An exposed β-strand edge beside a helix sets a binder two chemical tasks: to satisfy backbone groups that would otherwise hydrogen-bond to water, and to cover the nonpolar side chains between strand and helix while accommodating the charges around them. The target here, an ACT domain-containing protein from Eubacteriales, presents such a site to a 94-residue minibinder. All structures are computed, and each outcome is a predicted shift in binding that has not been measured.

Target sequence: MEYLLARSDRQLGICLRMLYDEGYKNLVVESEINAKNRMEFHVKVRADEATMAKLNERYQTLIS

Starting binder: MRRRRRIRLRFPIPIKNEFEVIAAMLKIYLETIDAFFDEIEEEAEEAIRRGGGTPEIRRQLKKADREFRRLRRRAEKRLEEVEEEEEEEERRKA

This is the structural model for those sequences.
Amino acid sequence: MEYLLARSDRQLGICLRMLYDEGYKNLVVESEINAKNRMEFHVKVRADEATMAKLNERYQTLIS
Amino acid sequence: MRRRRRIRLRFPIPIKNEFEVIAAMLKIYLETIDAFFDEIEEEAEEAIRRGGGTPEIRRQLKKADREFRRLRRRAEKRLEEVEEEEEEEERRKA
Repeated sequence: MEYLLARSDRQLGICLRMLYDEGYKNLVVESEINAKNRMEFHVKVRADEATMAKLNERYQTLIS
Repeated sequence: MRRRRRIRLRFPIPIKNEFEVIAAMLKIYLETIDAFFDEIEEEAEEAIRRGGGTPEIRRQLKKADREFRRLRRRAEKRLEEVEEEEEEEERRKA
């Protein structure tokens, strides 16, 4: 998993806050317009695959 | 076949405090809104050049403009509030 996916300003804020709370201080966000003309935000951190999976599980719980 | 994105903006973020988390989110959102509307406007102008302006294309552009102006104003107001909060916190520490 390369990034965490946010589809709104609310999800982006939750994602960035979670990563800040987990101690990640250097992030890259790429914002994109998908084929359906919707904004997407790809939030990237330097972490291995297992850590990214754990972060994504927590992130998905927070935005549910 | 994967769907392709037309606009990609990249924001490297060193986050030093809670105010910067919120400010970064708002700045990213604002920049993305502006880029998205610019793309829509360019597409509408291209369509007008190819087939001439139609009332429907112009109506859609006006609708999109109103929506993006509303989103921009909301985000800008929130960003101003966050920046004022950060400035007050800095003054208290000085």

In the starting model, the binder's first strand pairs with the target's strand from L27 to S31. A loop passes the target's Y20, and the binder's first helix lies across the target's L12, L16, M39 and F41. Each mutant is made from, and compared with, the best design so far, called the reference. Changes always refer to the binder.

The first mutant combines K16→R and F36→Y. The loop lysine grazes the target's Y20, and the helix phenylalanine rests on the target's I33 and N37. By the score, the mutant is level with the reference and is set aside. Both conservative replacements keep their contacts, although the binder's I33 leaves the target's M39.

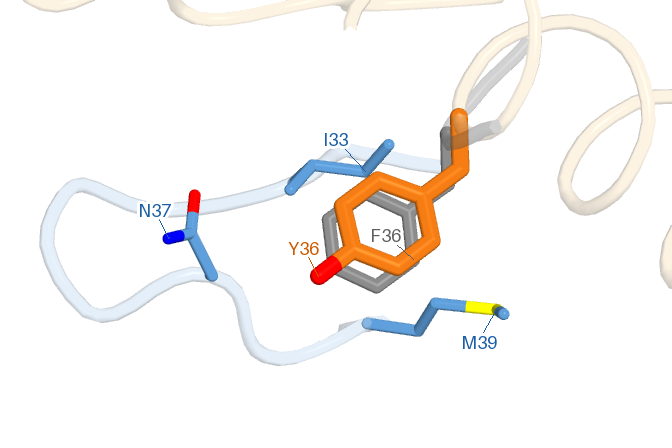
F36→Y beside the target's I33, N37 and M39, with the old side chain gray, the new one orange and target residues blue. Throughout, dashed lines are the polar contacts of just the one model drawn; the text goes by what most predictions agree on, which may be fewer bonds.

R8→Q, N17→L and E18→D come next. The strand arginine and loop glutamate form salt bridges with the target's E32 and R17 respectively, while the asparagine brushes the target's Y20. The result is far inferior by the score. No reliable complex is predicted; disturbing both ion pairs may be responsible, but the changes cannot be separated.

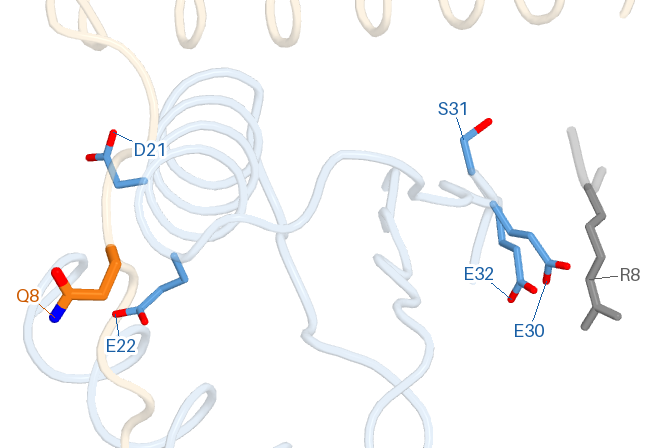
R8→Q, overlaid on the earlier pose, with the target's E30, S31 and E32.

E18→P alone replaces that same partner of the target's R17, and proves inferior. Proline lies against the target's Y20 and makes no salt bridge. The missing charge may contribute, as may the constraint that proline places on the loop backbone.

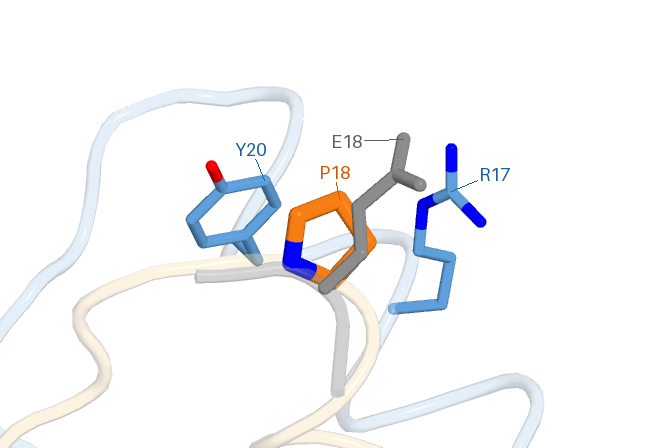
E18→P with the target's R17 and Y20.

Another mutant joins I13→V, Y29→F and E43→Q. The strand isoleucine contacts the target's L27 and V29, with a backbone hydrogen bond to the former. In the helix, the tyrosine touches the target's D9 and M39, and the glutamate has no steady partner. This combination is superior by the score and becomes the reference. Valine retains only packing on the target's L27, and phenylalanine only on D9, while glutamine hydrogen-bonds to the target's N37. That bond could help, but no change is tested alone.

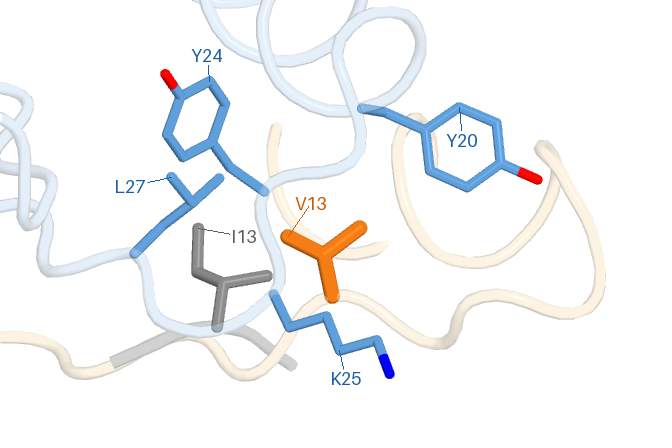
I13→V, with the old binder overlaid on the new pose, near the target's Y20, Y24, K25 and L27.

R6→L alters a loop residue without a lasting contact, and V13→R replaces the valine lying on the target's L27. The score marks the pair as inferior. The pose shifts: leucine reaches the target's S31, I33 and M39, but arginine only skims K25, and packing on the target's V28, F41 and N37 is lost elsewhere. A long charged side chain probably suits the nonpolar L27 poorly, though the shift obscures the cause.

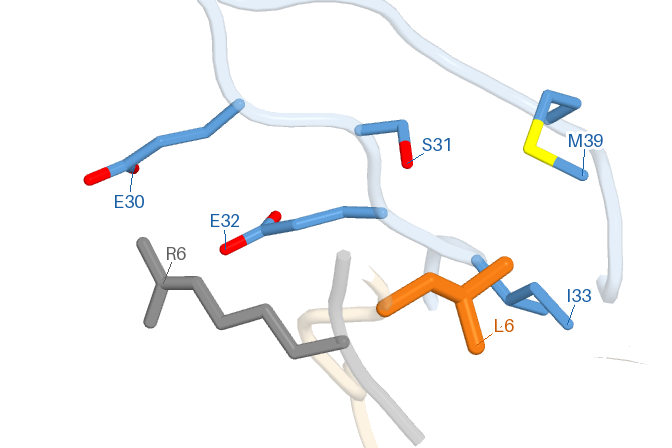
R6→L with the target's S31, E32, I33 and M39.

I15→L concerns a loop residue that now makes only glancing contact with the target's Y20 and K25. The mutant is superior and is carried forward. Leucine settles against the target's Y20, K25 and L27 and forms a backbone hydrogen bond with K25. Since the two side chains are isomers, the gain probably reflects shape, with the branch moved farther from the backbone.

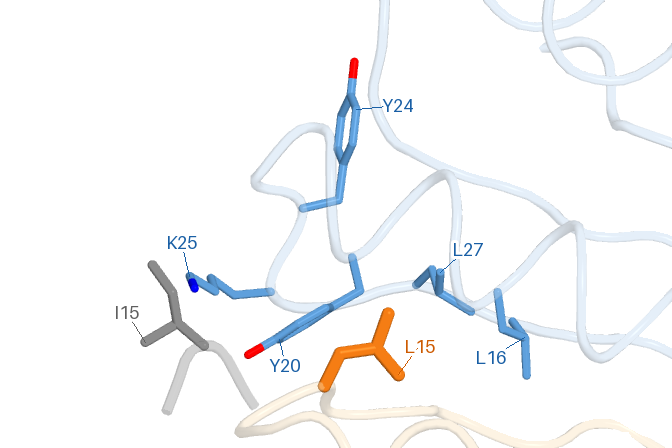
I15→L, with the old binder overlaid on the new pose, among the target's Y20, Y24, K25 and L27.

R8→Y, V21→T and I33→N are then made together. The arginine pairs with the target's E32, the helix valine covers the target's L16, R17 and Y20, and the isoleucine meets the target's M39. By the score, this mutant is far inferior. Tyrosine hydrogen-bonds to the target's E30 instead, threonine keeps only L16, and asparagine stays on M39. Losing an ion pair while making two nonpolar contacts polar is a plausible combined cost.

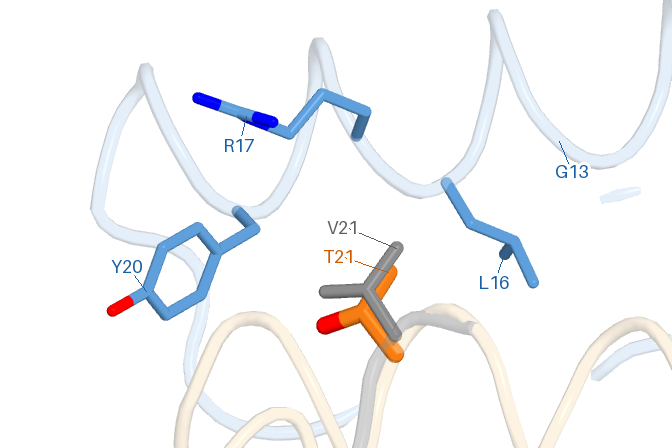
V21→T with the target's G13, L16, R17 and Y20.

L15→F and E18→P replace the leucine on the target's Y20, K25 and L27 and the glutamate bridging to its R17. The outcome is far inferior to the reference. Phenylalanine keeps the backbone bond and packs against the target's L16, Y20 and L27, proline touches only Y20, and the binder's V13 leaves the target's V29. Proline was already unfavorable alone, so the aromatic ring's share is uncertain.

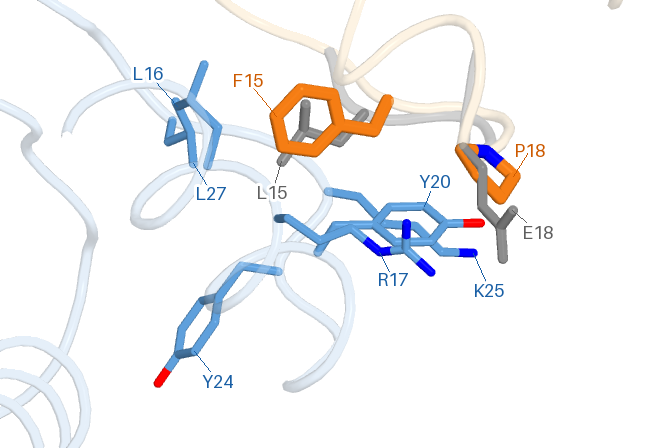
L15→F and E18→P with the target's L16, R17, Y20, K25 and L27.

L15→W changes only that leucine, and the score again comes out far inferior. Tryptophan reaches the target's L16, Y20 and L27 but forfeits the backbone bond to K25, and the binder's V13 again parts from the target's V29. Both aromatic replacements thus appear to crowd the neighboring strand.

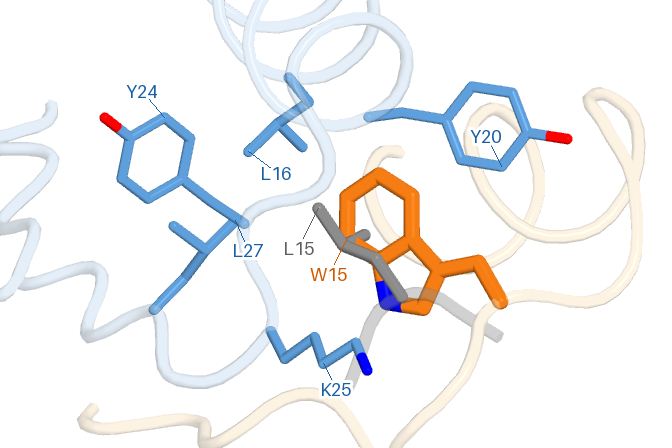
L15→W with the target's L16, Y20, Y24, K25 and L27.

F11→Y adds a hydroxyl to a strand residue whose backbone bonds to the target's V29. The mutant is inferior. That bond persists, so the contacts offer no explanation.

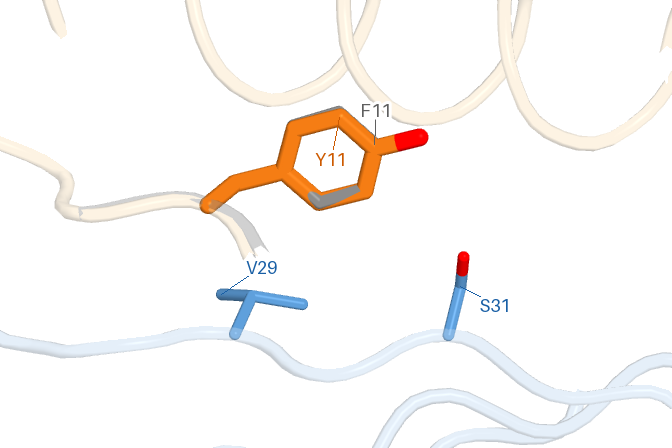
F11→Y with the target's V29 and S31.

V21→P replaces the helix valine lying over the target's L16, R17 and Y20. Superior by the score, it becomes the new reference. Proline keeps all these contacts, the binder's L15 gains the target's L19, and the binder's E18 exchanges its salt bridge for a backbone hydrogen bond to the target's Y20. Proline may fix the local backbone in a favorable shape, and the bridge is evidently dispensable in this setting.

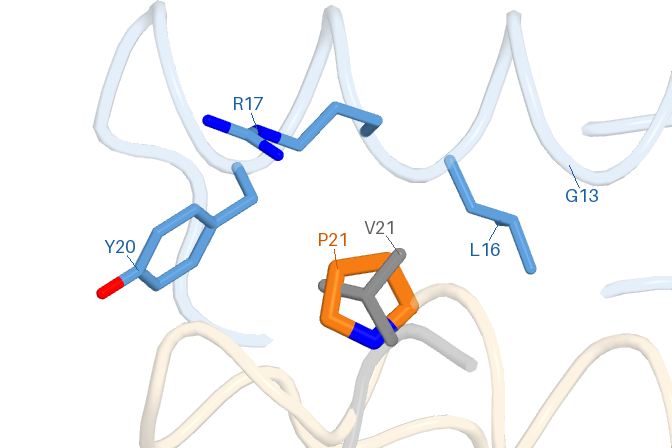
V21→P with the target's G13, L16, R17 and Y20.

L9→N, R10→Y and I33→D follow. The leucine's backbone pairs with the target's S31, the arginine lies on the target's V28 and bridges to E30, and the isoleucine touches the target's M39. The mutant is far inferior, with no dependable pose. Removing an ion pair and two hydrophobic side chains could upset the interface, the fold or both.

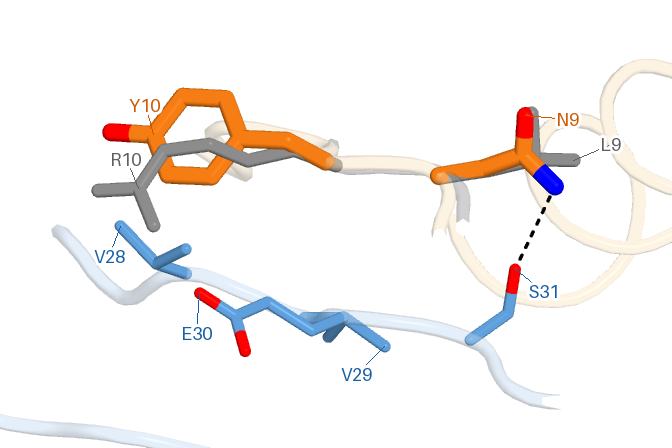
R10→Y and L9→N with the target's V28, V29, E30 and S31.

E18→R, I33→R and F36→R alter residues that contact, in turn, the target's Y20, its M39, and its I33 and N37. The score places this mutant far below the reference. All these contacts survive, and the binder's R36 even adds hydrogen bonds to the target's N37. The cost may lie in placing charge against nonpolar side chains or near the target's R17.

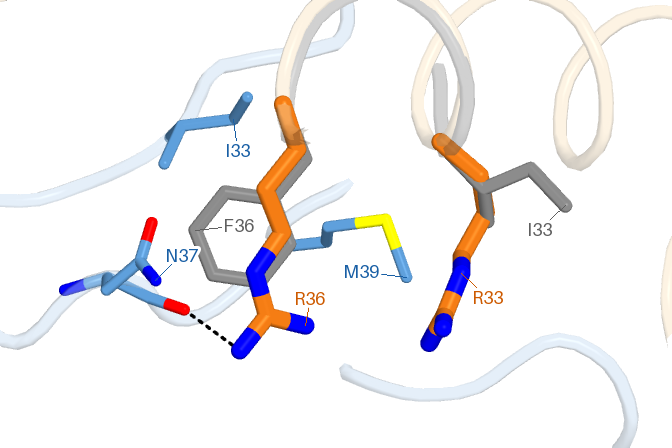
F36→R and I33→R with the target's I33, N37 and M39.

R2→F changes a residue near the amino terminus that has no steady target partner. The score is essentially unchanged, and the reference stands. Phenylalanine finds no partner either.

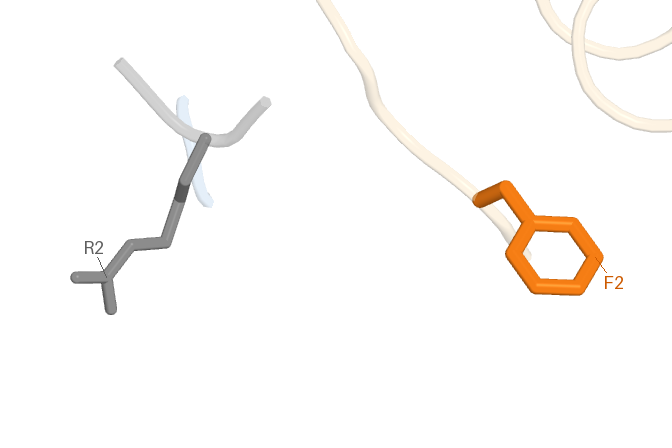
R2→F, with the old binder overlaid on the new pose and no target residue close enough to draw.

I7→L and M25→K involve a strand residue that packs and backbone-bonds to the target's I33, and a helix residue lying on the target's D9, L12 and G13. The pair is far inferior by the score. No trustworthy complex emerges. Burying lysine's charge is the likelier difficulty, although leucine may contribute.

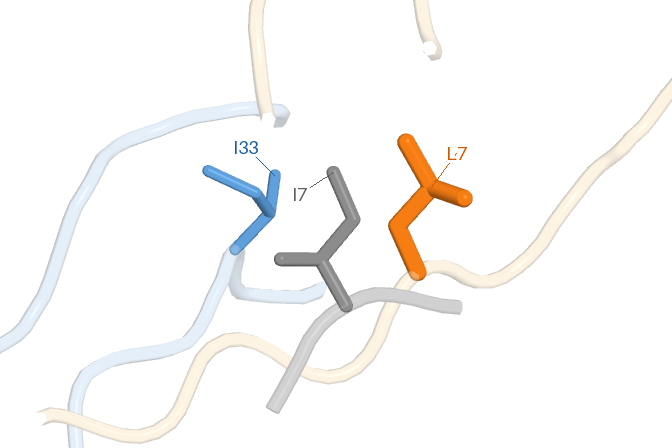
I7→L, overlaid on the earlier pose, with the target's I33.

F36→L and F68→Y replace the ring on the target's I33 and N37 and a second-helix residue with no steady target contact. This mutant is superior and takes over as the reference. Leucine keeps both contacts, tyrosine makes none, and the binder's Q43 regains its hydrogen bond to the target's N37. The smaller leucine may fit more easily, but an indirect effect of tyrosine cannot be excluded.

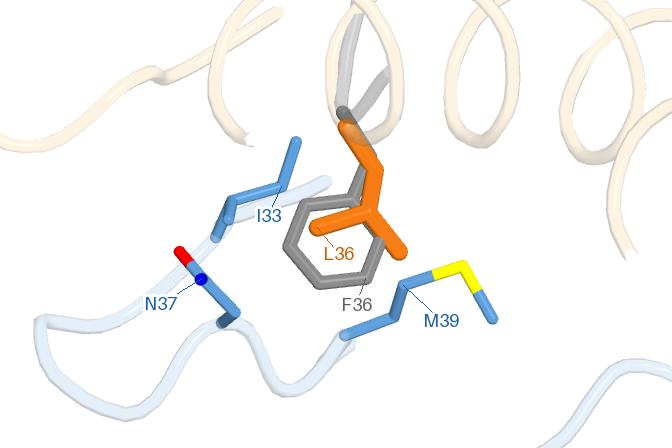
F36→L with the target's I33, N37 and M39.

M25→Q alone replaces the methionine on the target's D9, L12 and G13. By the score it is far inferior, and its pose cannot be predicted with confidence. Glutamine is neutral and similar in length to methionine, so together with the lysine mutant this suggests that polarity itself is poorly tolerated here.

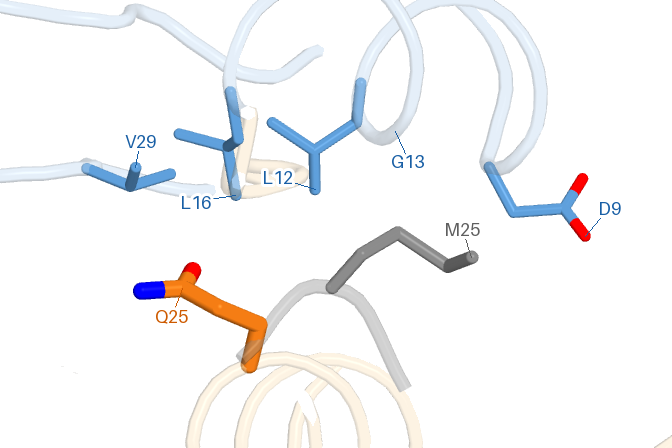
M25→Q, overlaid on the earlier pose, with the target's D9, L12, G13, L16 and V29.

The best design overall carries I13→V, I15→L, V21→P, Y29→F, F36→L, E43→Q and F68→Y. It is far superior to the start by the score, and its interface is predicted with confidence.

Final binder: MRRRRRIRLRFPVPLKNEFEPIAAMLKIFLETIDALFDEIEEQAEEAIRRGGGTPEIRRQLKKADREYRRLRRRAEKRLEEVEEEEEEEERRKA

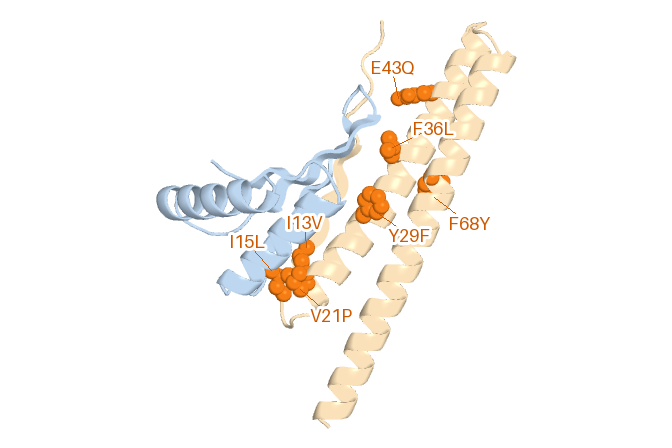
The final complex, with the target pale blue, the binder pale orange and the changed side chains as orange spheres.

The predictions favor a binder whose strand, positions 7 to 13, pairs with the target's backbone from L27 to I33, with arginines at 8 and 10 facing the target's E32 and E30. The clearest side-chain preferences are leucine at binder position 15 beside the target's Y20 and L27, proline at 21 over the target's L16, and methionine at 25 against the target's L12 and G13. Less direct evidence supports small or medium nonpolar residues at binder positions 13, 33 and 36, and glutamine at 43 for the target's N37. The models disfavor aromatic bulk at binder position 15, tyrosine at 11, proline at 18 and polar residues at 25, and added hydrogen bonds do not rescue mutants that also place polar or charged groups on the target's nonpolar surface.